User: The target is an HTH arsR-type domain-containing protein from Bacteria: MRDYSNMEANVEQAVELLKAMGNQHRLMILCVLQEEELSVSQLNERFPIPQSSLSQHLAWLRRAGFVKTRREAQTIYYRLDNDAVIDIIAMLHKHYCAD

The starting antibody Fv, with heavy (H:) and light (L:) chains each numbered sequentially: VH: DVQLQESGPSLVKPSQTLSLTCSVTGDSVDSFFWSWIRKFPGNRLEYMGFVNVFGNIWYNPSLKSRISITRDTSKNQYYLDLNSVTTEDTATYYCANDDDFYWGQGTLVTVSA VL: DIVLTQSPATLSVTPGNSVSLSCRASQSVEDLLHWYQQKSHESPRLLIKYASERASGIPSRFSGSGSGTDFTLSINSVETEDFGMYFCQQAHDDNETFGGGTKLEIK

This is the structural model for those sequences.
């Protein structure tokens, strides 16, 4: 069996990750970013909420370390940048997009 | 509700390390980002850095390698260490919760020989 | 660094009159700008978050507007408890910055 003391030392981070992903808008943003790197405008085309709300969620996700940015001229692009987040999103797609 | 309280010395000598503690009480279920901010004489505010519950940390480049922000989740506390202080580090230091925009009461730290 | 320039530095007003405080950013911060009030010997109190969203418990005489680089805090019918310092803060970058403040004082 694996060392359970290591699991206990990291339990808070796992719990907080799950709580953070338990937001409908953040989860949808992460799902869309799984497929490609997108700007705020491109995300807003796919996810029609007020752009101010989208920008707030993206700033939150960046500070959390779940997404990373790349500036190209005057445009900022977002992509997923967390292995645990990527794995959870893939698992959710498997379970909720299956026939 | 989250409440924050700074504690630590009010006087530190130049070249020493300034060490402050932020004690967190109340319901922190939706609280992810914990920061330190300081206010200099003359009302200038400086965002010093944050630590979050996901293991992501950020430090203001103006503080370079002098700053360290750490957490002790078992005590519900987080800490500021600022090395090699000078009289220019004299300020009121606040700990803050960035999720709900709560600030502690602040603690004045004077750096003087 | 994103520089926030607040104007005026000091604003004297007779209670009952209305005022506007300005915050200008050196580059776009979208709507990720917050307004605080700080009275003497107190910690800052959030008034407006995300440019225009009034914080819980803040009187409706306070309002915020703007996006991008130009932001305004408006106070309708100033009351005597409103005097003090007002700061804007941008949270667009990790390197968050604050304006230099506007002192609101009773004329």

All structures and binding outcomes here are predicted from modelled interfaces, not measured.

What happens with H:Phe50Leu and L:Tyr50Phe?

Reply: Predicted binding is about the same, so the parent sequence stays. H:Leu50 still rests against target Arg63, and L:Phe50, lacking the hydroxyl, meets target Ser52 and Ser55 as well as Gln56. The antibody shifts, gaining CDR-L1 contacts and losing heavy-chain ones, which may cancel out.

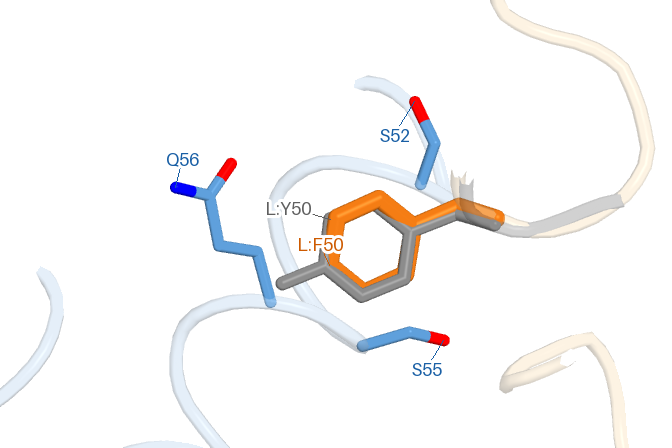
L:Tyr50Phe near target Ser52, Ser55 and Gln56 (blue), with the old side chain (gray) overlaid on the pose of the new (orange). In every panel, a dashed line is a polar contact in that particular model; some don't hold up in repeat predictions, and the text doesn't count them.

User: What about L:Asp31Lys with L:Asn95Pro?

Reply: The mutant comes out level in the prediction and is not kept. In CDR-L1, lysine stays against target Ser52 but loses the hydrogen bond to Gln56. A new salt bridge from L:Asp93 to target Arg71 may compensate. Neither residue at L:95 makes steady target contact.

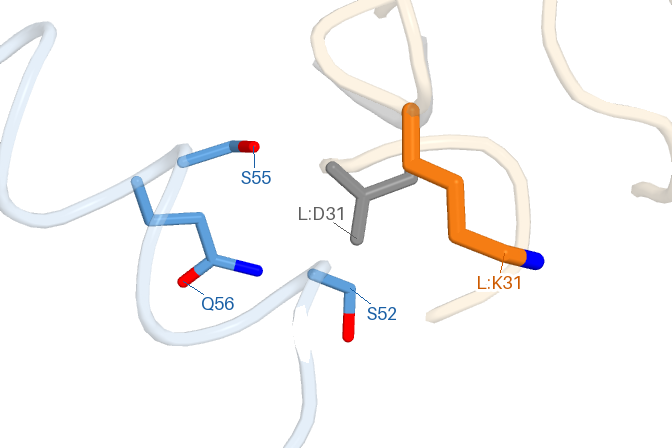
L:Asp31Lys beside target Ser52, Ser55 and Gln56.

User: And H:Val53Phe with L:Asp31Met?

Reply: Computed binding goes down. The larger H:Phe53 reaches target Glu12 as well as Glu16, but neighbouring H:Phe54 leaves target Ala20. L:Met31 loses the bond to target Gln56, much as lysine did, so crowding in CDR-H2 is a possible cause, though neither mutation is isolated.

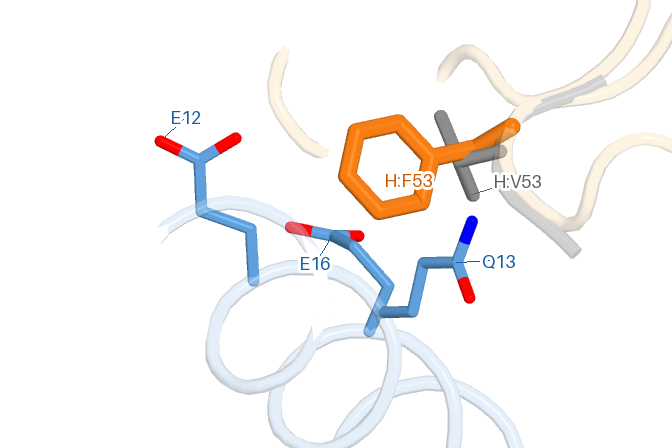
H:Val53Phe with target Glu12, Gln13 and Glu16.

User: What does H:Asp99Glu do?

Reply: It makes little predicted difference. The CDR-H3 aspartate only grazes target Trp60, whereas the longer glutamate hydrogen-bonds to it. L:Glu30 also switches its hydrogen bond from target Ser55 to Tyr78, with no net benefit.

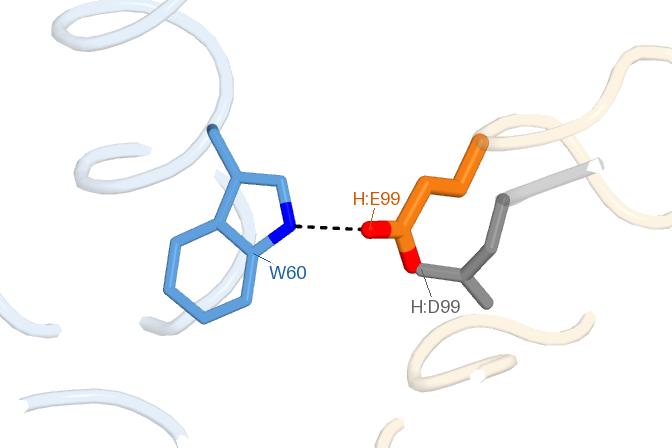
H:Asp99Glu next to target Trp60.

User: And H:Asp99Ala?

Reply: Computed binding again holds steady. Alanine just brushes target Arg63, L:Glu30 makes the same switch, and CDR-H2 loses some contact. The acid at H:99 seems dispensable in this parent sequence.

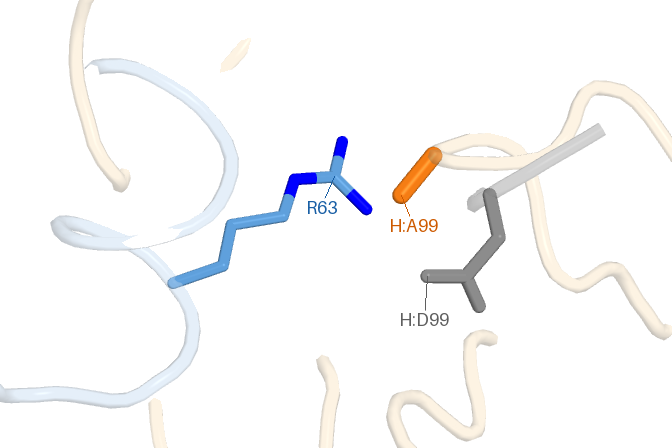
H:Asp99Ala near target Arg63, with the old binder overlaid on the new pose.

User: How do L:Asp93Glu and L:Glu96Pro fare together?

Reply: They give a predicted loss. In CDR-L3, L:Glu93 gains a salt bridge to target Arg71 and a backbone hydrogen bond to Arg62, but L:Pro96 gives up the salt bridge to target Arg63. Removing that charge pair, or constraining the loop with proline, probably outweighs the additions.

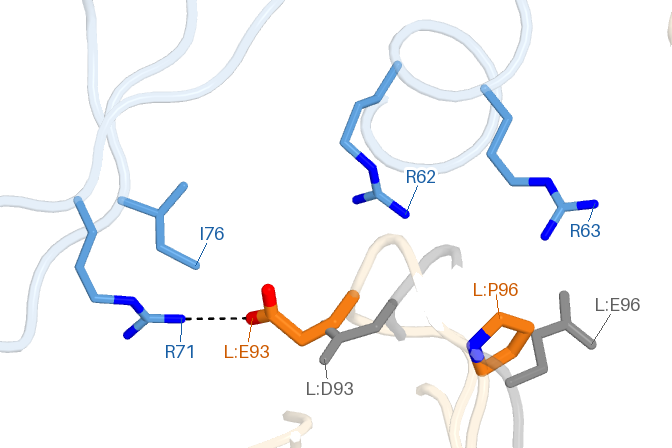
L:Asp93Glu and L:Glu96Pro among target Arg62, Arg63, Arg71 and Ile76.

User: What about H:Gly55Asn with L:Leu32Glu?

Reply: This mutant comes out behind in the prediction. L:Leu32 lies against target Gln56, which glutamate hardly reaches, while H:55 only skims target Gln13 either way. Nearby, H:Phe54 loses target Trp60. Either the loss of leucine's nonpolar surface or of glycine's flexibility could be responsible.

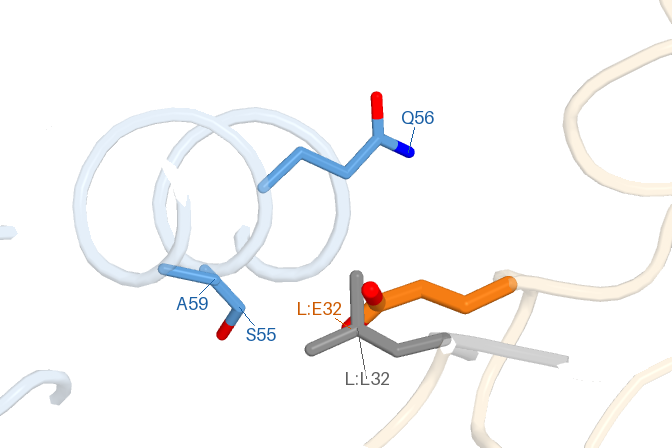
L:Leu32Glu facing target Ser55, Gln56 and Ala59.

User: And L:His92Tyr?

Reply: The predicted effect is neutral, so the parent sequence is still the starting one. Both residues touch target Ile76 and hydrogen-bond to Arg62 through their backbone, an interaction that needs no particular ring.

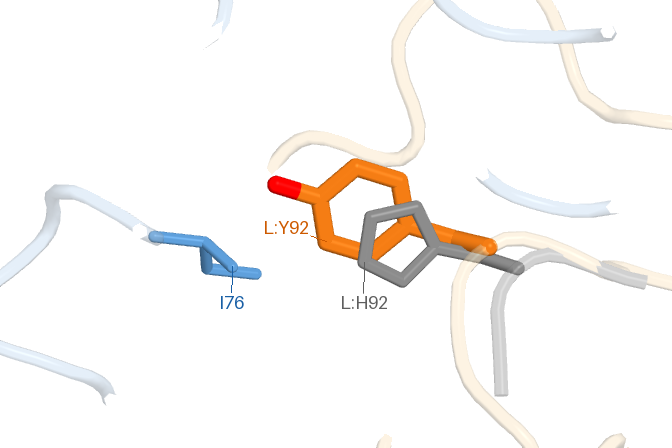
L:His92Tyr beside target Ile76.

User: What happens with H:Phe32Gly?

Reply: It brings a predicted gain and becomes the parent sequence. The CDR-H1 ring leans on target Trp60, while glycine has no steady contact. The antibody shifts: CDR-H2 gives up some contacts, but L:Gln27 and L:Ser28 engage target Arg71, and L:Glu30 meets target Val40. Removing the bulky ring may let the light chain settle more favorably.

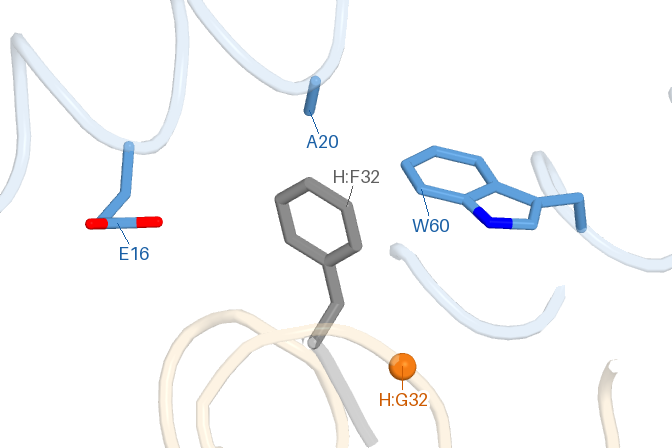
H:Phe32Gly with target Glu16, Ala20 and Trp60.

User: From there, what does L:Glu30Asp do?

Reply: Predicted binding hardly moves, and glutamate stays. The shorter aspartate keeps target Val40 but loses Ile76 and the hydrogen bond to Tyr78, suggesting that those contacts add little.

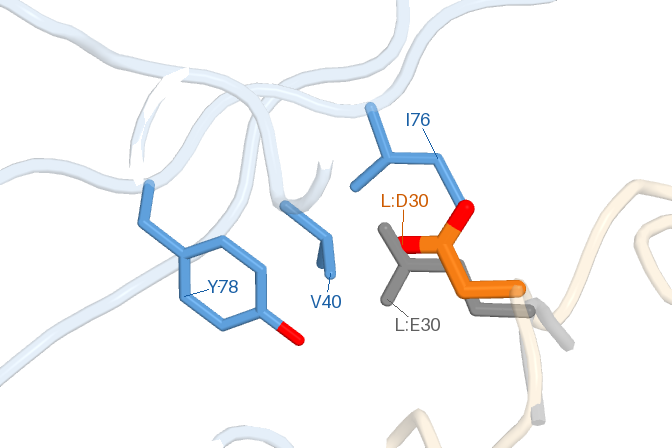
L:Glu30Asp near target Val40, Ile76 and Tyr78.

User: How about H:Asp30Tyr with L:Asp94Thr?

Reply: Predicted binding is far weaker. H:30 goes from grazing target Glu16 to resting on Glu12. L:Thr94 reduces the salt bridge with target Arg62 to a hydrogen bond, and CDR-L2 loses contacts with target Ser52 and Ser55. The missing charge is a plausible cause, although the tyrosine may contribute.

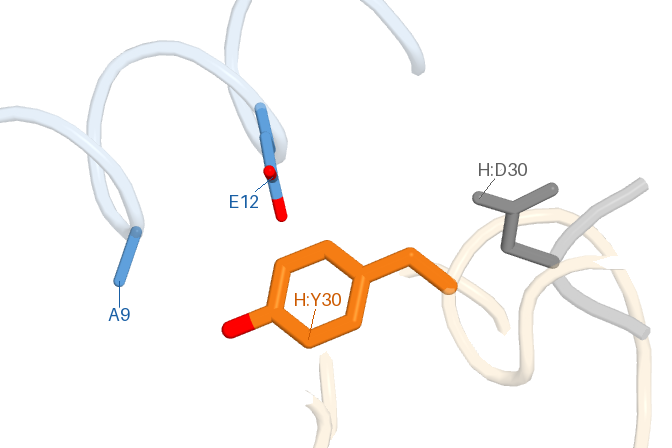
H:Asp30Tyr beside target Ala9 and Glu12.

User: And H:Asp98Ser?

Reply: There is no clear predicted change, and it is not carried forward. Serine sits against target Arg63 as aspartate does, so this CDR-H3 contact apparently needs no charge.

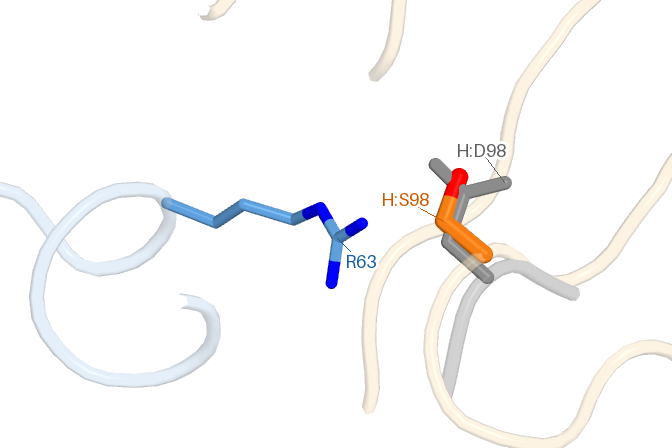
H:Asp98Ser next to target Arg63.

User: What about L:Glu53Arg with L:Asp93Glu?

Reply: Computed binding goes up, and both mutations join the parent sequence. In CDR-L2, arginine keeps a hydrogen bond to target Ser52 and adds another to Gln56; its long, hydrogen-donating side chain seems to suit this polar patch. L:Glu93 preserves the salt bridge that aspartate now makes with target Arg71. The contacts point toward L:Arg53, but the credit belongs to the pair.

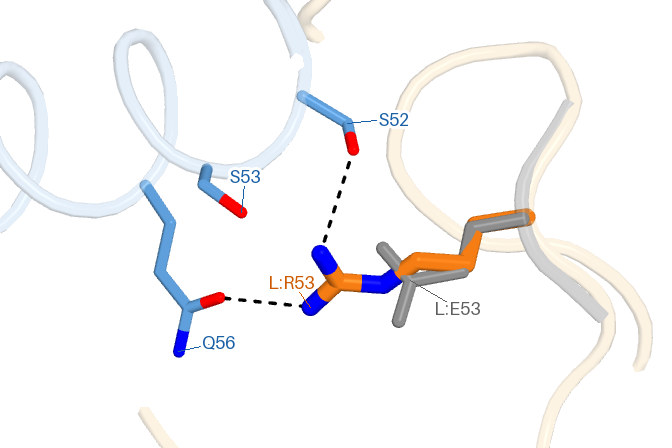
L:Glu53Arg with target Ser52, Ser53 and Gln56.

User: What if H:Asp98Ser comes with L:Asp94Glu?

Reply: The predicted effect is negative. The antibody adopts a different pose, with H:98 trading target Arg63 for a backbone hydrogen bond to Gln56. L:Glu94 loses the salt bridge to target Arg62 and only skims Pro50, Gln51 and Ser52. Since the serine alone is neutral in the previous parent sequence, the longer acid is the likelier cause.

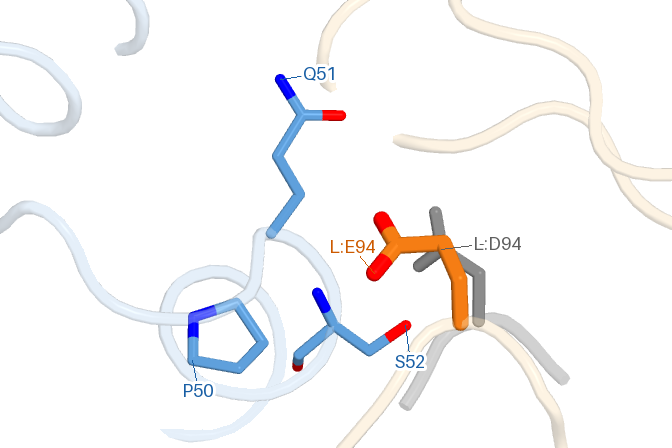
L:Asp94Glu near target Pro50, Gln51 and Ser52, with the old binder overlaid on the new pose.

User: And H:Asp99Val?

Reply: The result is a large predicted loss. Aspartate lightly touches target Trp60 and Arg63, whereas valine lies against Ser55 in a different binding pose. Alanine and glutamate are tolerated in the starting sequence, so valine's branching may distort CDR-H3, or the acid may matter more in this background.

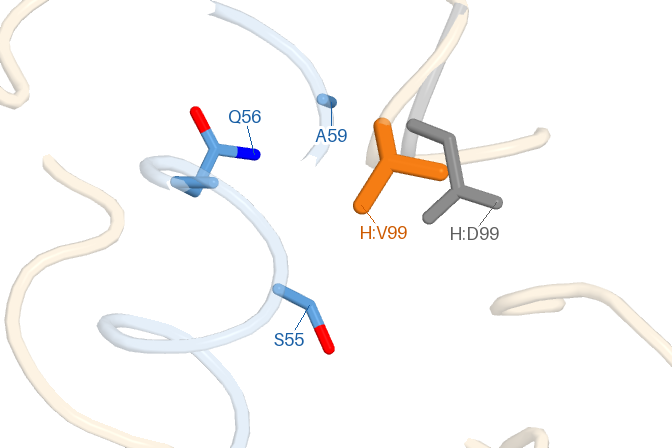
H:Asp99Val by target Ser55, Gln56 and Ala59, with the old binder superimposed on the new pose.

User: How does L:His92Val fare?

Reply: It comes out ahead in the prediction and is kept. Valine retains the backbone hydrogen bond to target Arg62 and the contact with Ile76, while losing histidine's bond to Arg71. L:Ser28 gains a backbone hydrogen bond to target Gln74, and L:Arg53 settles against target Ser52. A compact nonpolar side chain may fit beside the isoleucine better than either ring.

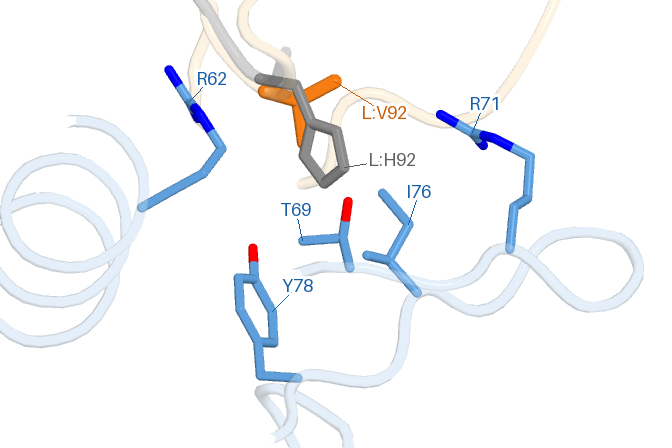
L:His92Val among target Arg62, Thr69, Arg71, Ile76 and Tyr78.

User: What does H:Phe33Tyr do?

Reply: Predicted binding is weaker. The ring still lies against target Trp60, Arg63 and Ala64, and adds hydrogen bonds to the backbone of Trp60 and Ala64. The contacts do not explain the loss; perhaps burying the hydroxyl costs more than those bonds return.

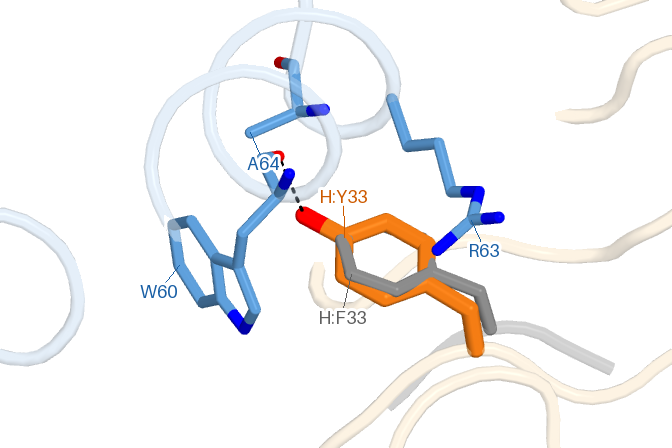
H:Phe33Tyr against target Trp60, Arg63 and Ala64.

User: And H:Phe50Tyr with H:Phe54Trp?

Reply: Computed binding goes down sharply. H:Tyr50 stays on target Arg63. H:Trp54 keeps target Glu16, Leu17 and Phe66 and bonds to the Ala64 backbone, but loses Ala20. Larger, more polar rings may fit poorly here, though their effects cannot be separated.

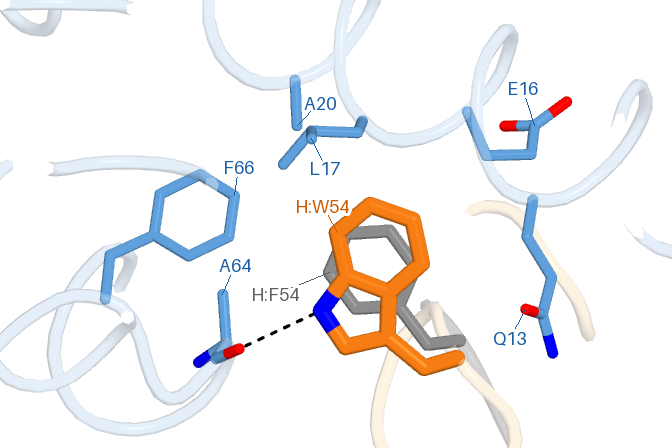
H:Phe54Trp with target Gln13, Glu16, Leu17, Ala20, Ala64 and Phe66.

User: Which design is best overall?

Reply: The mutant carrying H:Phe32Gly, L:Glu53Arg, L:His92Val and L:Asp93Glu. Its predicted binding is far stronger than the starting antibody's, and its interface is modelled with confidence.

Its sequence is: VH: DVQLQESGPSLVKPSQTLSLTCSVTGDSVDSGFWSWIRKFPGNRLEYMGFVNVFGNIWYNPSLKSRISITRDTSKNQYYLDLNSVTTEDTATYYCANDDDFYWGQGTLVTVSA VL: DIVLTQSPATLSVTPGNSVSLSCRASQSVEDLLHWYQQKSHESPRLLIKYASRRASGIPSRFSGSGSGTDFTLSINSVETEDFGMYFCQQAVEDNETFGGGTKLEIK

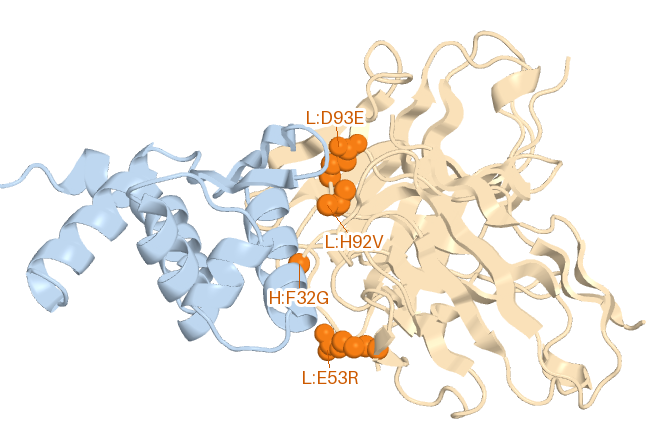
The final complex, with the target pale blue, the binder pale orange and side chains that differ from the start as orange spheres.

User: What does this target want from a binder?

Reply: The predictions favor acids and plain aromatic rings around target Arg62 and Arg63. In the final model, L:Asp94 pairs with Arg62, H:Asp99 with Arg63, and L:Glu96 with both. H:Phe33 covers target Trp60, Arg63 and Ala64, H:Phe50 flanks that same arginine, and H:Phe54 occupies the nonpolar patch at target Leu17, Ala20 and Phe66.

They also favor glycine at H:32, compact valine at L:92 beside target Ile76, and L:Arg53 bonding to target Ser52 and Gln56, in combination with L:Glu93. Positions L:30 and H:98 tolerate the smaller side chains tried alone.

They argue against a hydroxyl on H:Phe33 and valine at H:99. Judging from paired mutations, they also disfavor replacing L:Asp94, even with glutamate, putting proline at L:96, and enlarging the CDR-H2 rings. An added hydrogen bond does not by itself promise a predicted gain.